The target is [ribosomal protein bS18]-alanine N-acetyltransferase from Marinobacter.

Target sequence: MGDRTKAYQQVAQGDLIIDNLTPKELPTILEIERGCHSNPWSAGIFEDCFKSTYRLWAARRNGELAGFAVVAYQYDEAHLLNLCVAPAARGLGVARRLLQYLIARSGHDGMQLLLLEVRHSNRPAYRLYCSEGFEQVGVRPDYYPAPNGRENARVMTRPCLL

Starting minibinder: MEKLTVEELLEEFQKGKKERYTSLRKKALDRLYEIFMANKDFILSQVEKYGLNDEKVRTLYMAYQAVLLMKEREKRPARA

The two are predicted to dock like this:
Amino acid sequence: MGDRTKAYQQVAQGDLIIDNLTPKELPTILEIERGCHSNPWSAGIFEDCFKSTYRLWAARRNGELAGFAVVAYQYDEAHLLNLCVAPAARGLGVARRLLQYLIARSGHDGMQLLLLEVRHSNRPAYRLYCSEGFEQVGVRPDYYPAPNGRENARVMTRPCLL
Amino acid sequence: MEKLTVEELLEEFQKGKKERYTSLRKKALDRLYEIFMANKDFILSQVEKYGLNDEKVRTLYMAYQAVLLMKEREKRPARA
Repeated sequence: MGDRTKAYQQVAQGDLIIDNLTPKELPTILEIERGCHSNPWSAGIFEDCFKSTYRLWAARRNGELAGFAVVAYQYDEAHLLNLCVAPAARGLGVARRLLQYLIARSGHDGMQLLLLEVRHSNRPAYRLYCSEGFEQVGVRPDYYPAPNGRENARVMTRPCLL
Repeated sequence: MEKLTVEELLEEFQKGKKERYTSLRKKALDRLYEIFMANKDFILSQVEKYGLNDEKVRTLYMAYQAVLLMKEREKRPARA
């Protein structure tokens, strides 16, 4: 699991391909984004992410976009800013495949540490991140909007190379 | 605001970076942004004068770019 060789092999497997997200896919990106998050990113935010300092990864099933990840490299850290799987593609390991791939690519690209924020209440995401070697190192109080106020974020990190 | 040396700017960057895990994150980021913008012309002059092949100048420029990105990202919540 954190094995760089396995991440590359998964990219080559038949029915799930991981490659670059493209700007032409923006309408599909927004549809998937709205299915993932109560406070979705706008088109403008995604357009900004397509700049050279961001890495945008796509997971494709039979040529169709099943999920995506947005990573910002910042000094020596890779920040996972968004990880999203289309509702129809959930339960198939797509998020894990994307996560394993971006971890391996970030390390290959010279980053030392991965960092993310995740809603405190998002237990499936928290379990996924822990299983891939992330540890919680902090809390951002009242970081996310929630129906009856605000919700904390967990701050989680992982070395790129375990 | 007084001008800082390359070394002092890098020290401030690491201090602000460390504090981003704490409840003082926003305050630390605002302070870091203020320091780096106050020294923007000096930072850019170092790049112009010495180039990015100089390890110290490259590190300073990377920190400057990171500060800009950290401030820009404050405007949008992460979705991980």

The complexes described here are computer models, and every binding outcome is a prediction drawn from them rather than a measurement.

Is binding gained or reduced with R to K at binder position 73 plus A to E at position 78? Reduced, the prediction says. In the starting design, R73 on helix 3 hydrogen bonds to the target's Q74 and H79, while A78 in the tail loop rests against the target's E117. A glutamate there might repel E117, but the mutant cannot be placed reliably, and neither mutation can be blamed alone.

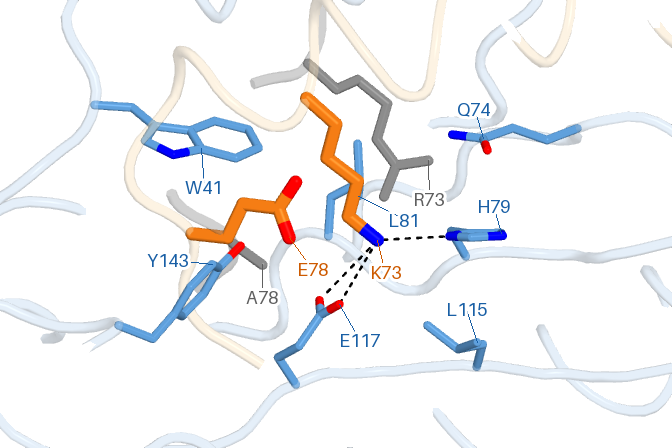
R to K at position 73 and A to E at position 78, with old side chains gray, new ones orange, and target residues including Q74, H79 and E117 blue. Throughout, dashed lines are the polar contacts of just the one model drawn; a bond that most other predictions lack is treated as absent in the text.

How does R to I at position 73 change binding? It boosts predicted binding greatly, and this mutant becomes the running best. Isoleucine gives up the hydrogen bonds to the target's Q74 and H79 but stays against its L81, suggesting that this spot prefers a compact hydrophobic group to a long, charged one.

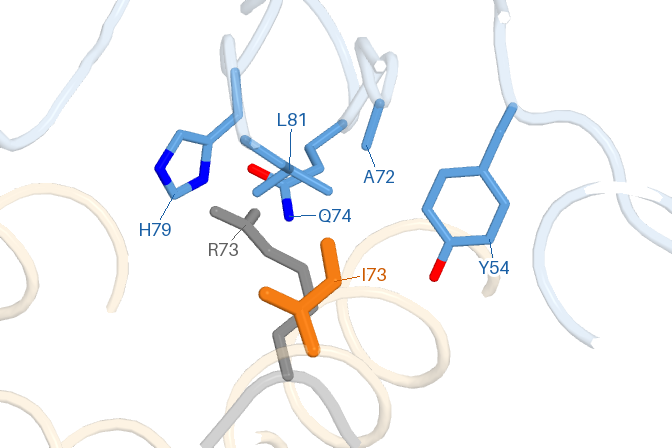
R to I at position 73, with the target's Q74, H79 and L81.

Does A to G at position 78 improve affinity? No, predicted affinity is steady, so alanine stays. Its packing against the target's Y143 and Y144 gives way to a backbone hydrogen bond with Y144. The binder's P77 picks up both tyrosines, which may compensate.

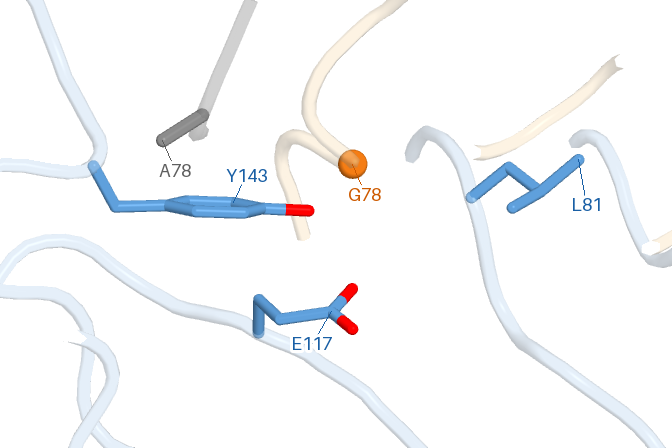
A to G at position 78, with the old binder overlaid on the new pose near the target's L81, E117 and Y143.

What's the verdict on F to N at position 13 with E to D at position 72? Highly detrimental in the prediction, with no trustworthy pose. In the running best, F13 on helix 1 leans on the target's Y75, and E72 on helix 3 sits near the target's like-charged D48. The mutant loses an aromatic ring and keeps the negative charge, though their effects cannot be separated here.

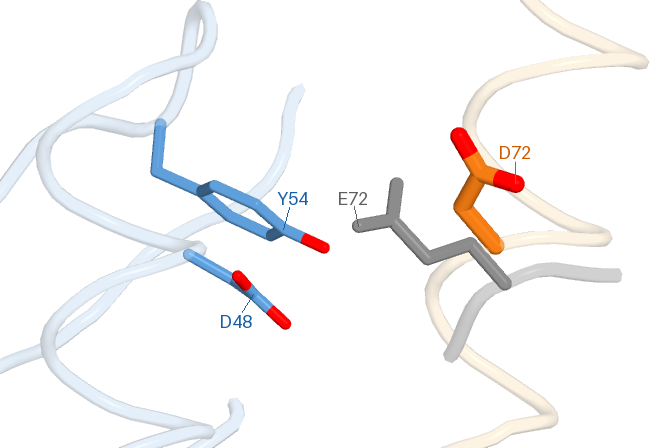
E to D at position 72, with the mutant overlaid on the earlier pose beside the target's D48 and Y54.

True or false: R to Y at position 20 changes binding very little? False; predicted binding deteriorates sharply. This helix 1 position keeps its backbone hydrogen bond to the target's R140 but loses its salt bridge to the target's E77. Neutral tyrosine cannot replace that charge pair, a likely reason for the drop, although helix 3 also loses some packing.

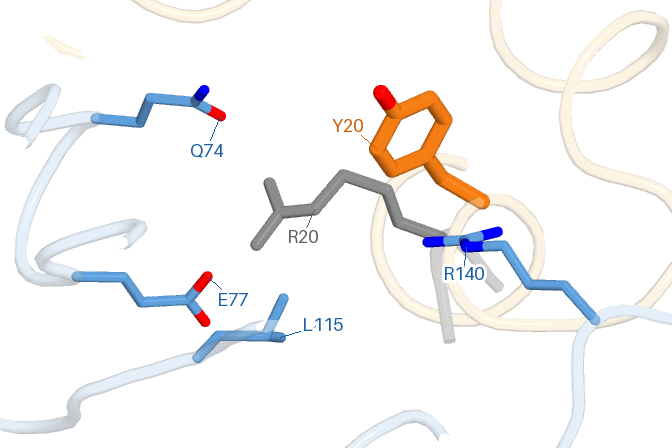
R to Y at position 20, with the target's E77, L115 and R140.

Does R to Y at position 25 do anything to binding at all? Yes, it strengthens predicted binding, and Y25 joins I73 in the running best. The old arginine on helix 2 puts a positive charge beside the target's R140. Tyrosine lies against both R140 and the target's Y143, plausibly easing repulsion while adding aromatic contact.

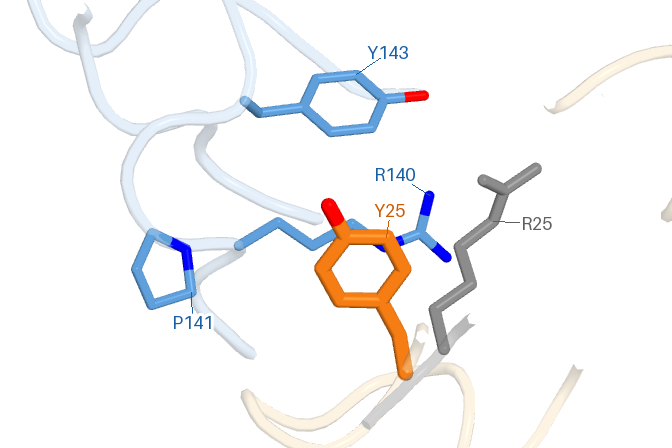
R to Y at position 25, with the target's R140, P141 and Y143.

Is binding gained or reduced with I to N at position 73? Predicted binding is reduced, so isoleucine stays. Asparagine still touches the target's L81 and even adds hydrogen bonds to its Y54 and Q74. As with arginine, polar bonds here seem to be worth less than a hydrophobic surface.

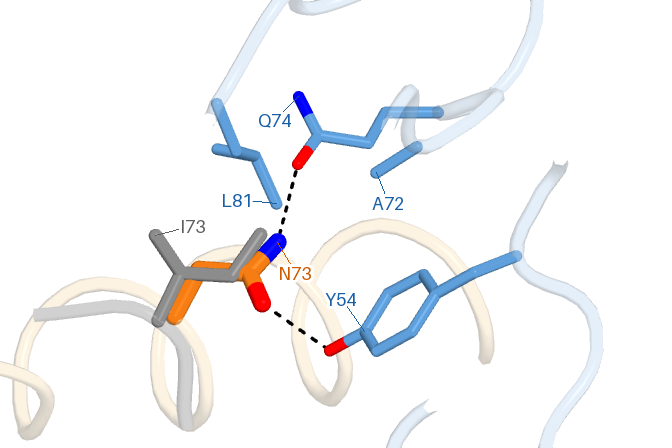
I to N at position 73, with the target's Y54, Q74 and L81.

What does R to N at position 79 do? It leaves predicted binding about as is, and the running best is unchanged. In the tail, arginine's salt bridge to the target's E33 becomes a hydrogen bond, and the backbone now pairs with the target's L81 and L83. The gains and losses appear to balance.

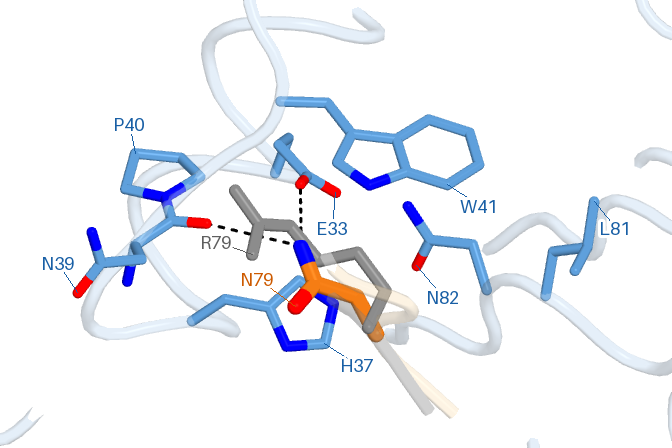
R to N at position 79, with the target's E33, H37, N39 and N82.

Would R to I at position 76 improve the binder's affinity? No, computed affinity holds steady, and the mutation is not adopted. This tail arginine contacts the target's I45 and hydrogen bonds to its Y54, whereas isoleucine nestles against I45 and W41. Hydrophobic contact seems to stand in for the lost bond.

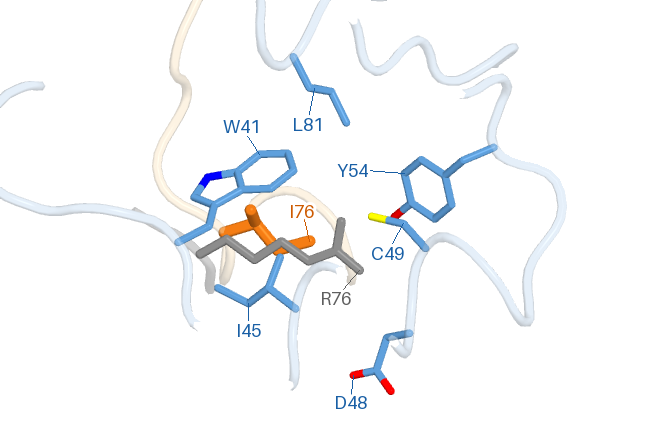
R to I at position 76, with the target's W41, I45 and Y54.

The verdict on P to K at position 77? Strongly detrimental to predicted binding. Proline sits against the target's N39 and W41, with a backbone hydrogen bond to W41. Lysine leaves that loop for a salt bridge with the target's E117, ending up close to its positive R140. Proline's rigid ring may be what keeps the tail on a favorable path.

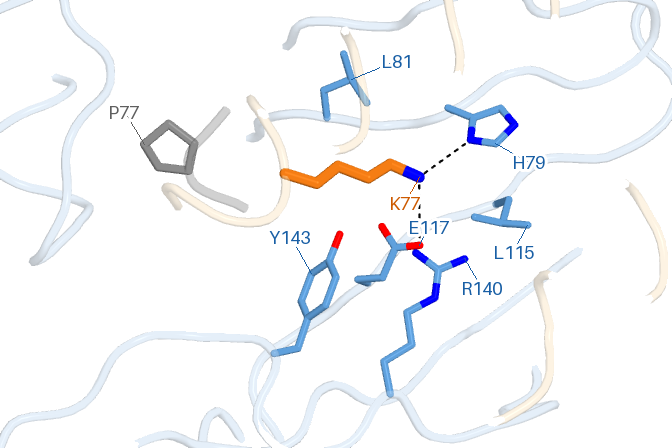
P to K at position 77, with the old binder overlaid on the new pose near the target's H79, E117 and R140.

True or false: compared with the running best, F to G at position 13 makes little difference? False; modeled binding is far worse. Glycine has no side chain to offer the target's Y75 and may also loosen helix 1. The model finds no dependable pose, so either explanation is tentative, but this mutation alone is enough to do the damage.

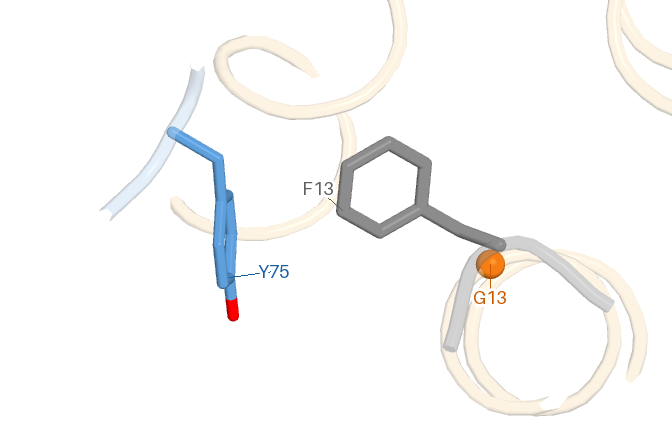
F to G at position 13, with the mutant overlaid on the earlier pose beside the target's Y75.

Does R to F at position 20, together with A to L at position 80, affect binding at all? Yes, the pair weakens predicted binding. Phenylalanine forfeits the salt bridge to the target's E77, as tyrosine does. At the binder's tip, leucine reaches the target's N82, L83 and L116 but loses alanine's backbone pairing with its L81. Either mutation could contribute.

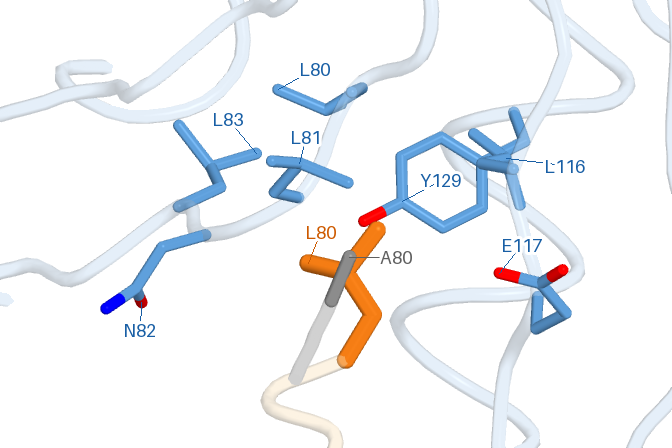
A to L at position 80 in the double mutant, with the target's L80, N82, L83 and L116.

Is binding gained or reduced with A to L at position 80 alone? Neither; the prediction is essentially unchanged, and alanine stays. Leucine again trades contact with the target's L81 for its N82 and L83. That tolerance points to the loss of the binder's R20 as the likely problem in the previous mutant.

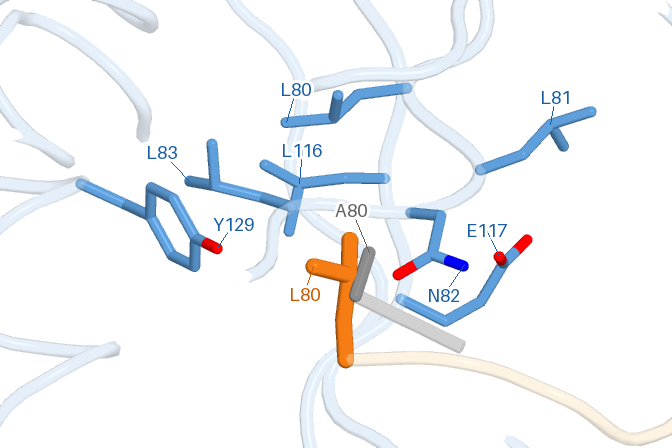
A to L at position 80, with the target's L80, L81, N82 and L83.

How does binding change when R to I at position 76 is combined with R to N at position 79? Predicted binding gets a boost, and both mutations enter the running best. I76 trades the hydrogen bond to the target's Y54 for contact with its W41. N79 replaces the salt bridge with hydrogen bonds to the target's E33 and N39, and pairs with the target backbone at L81 and L83.

Each mutation is neutral alone and makes the same contacts there, so those contacts don't fully explain the gain. Perhaps two small benefits add up, or the tail settles better without both arginines: the binder's A78 now also touches the target's E117 and hydrogen bonds to its Y144.

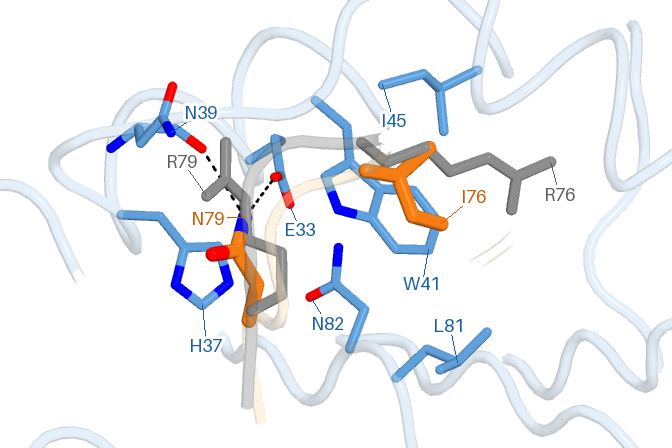
R to I at position 76 and R to N at position 79, with the target's E33, H37, W41 and I45.

Does F to D at position 13 improve affinity for the target? No, predicted affinity drops steeply, and phenylalanine stays. Aspartate puts a short, charged group where a ring meets the target's Y75. The mutant's placement is too uncertain to read contacts from, but the result fits the other replacements here, all of which remove that ring.

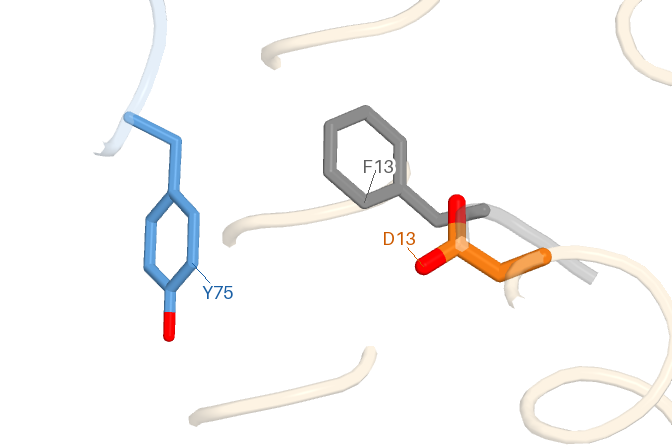
F to D at position 13, with the target's Y75.

The best design overall carries R to Y at position 25, R to I at positions 73 and 76, and R to N at position 79. It is predicted to bind far better than the starting design.

Final sequence: MEKLTVEELLEEFQKGKKERYTSLYKKALDRLYEIFMANKDFILSQVEKYGLNDEKVRTLYMAYQAVLLMKEIEKIPANA

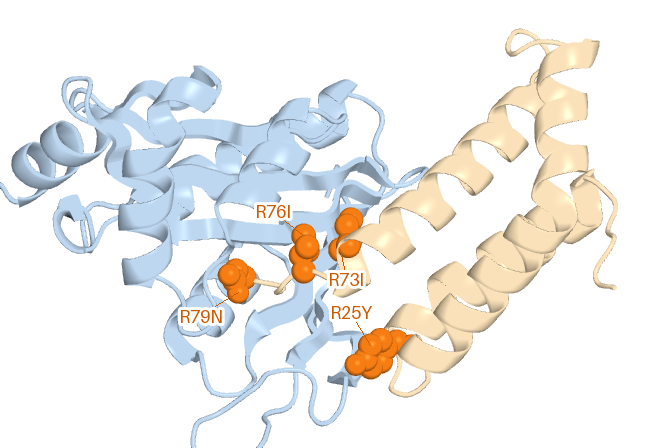
The whole final complex, with the target pale blue, the binder pale orange, and side chains that differ from the start as orange spheres.

So what does this target want from a binder? On the helices, the predictions favor an aromatic ring at position 13 against the target's Y75, and arginine at 20 to pair with the target's E77. They also favor a neutral aromatic at 25 beside the target's R140 and Y143, and a compact hydrophobic residue at 73 against its L81.

In the tail, they favor proline at 77 by the target's W41, with isoleucine at 76 and a hydrogen-bonding asparagine at 79 introduced together. Glycine at 78 and leucine at 80 are tolerated without clear benefit. The choices to avoid are small or polar residues at 13, uncharged aromatics at 20, arginine at 25, arginine or asparagine at 73, and lysine at 77. An added hydrogen bond or salt bridge is no guarantee of better predicted binding.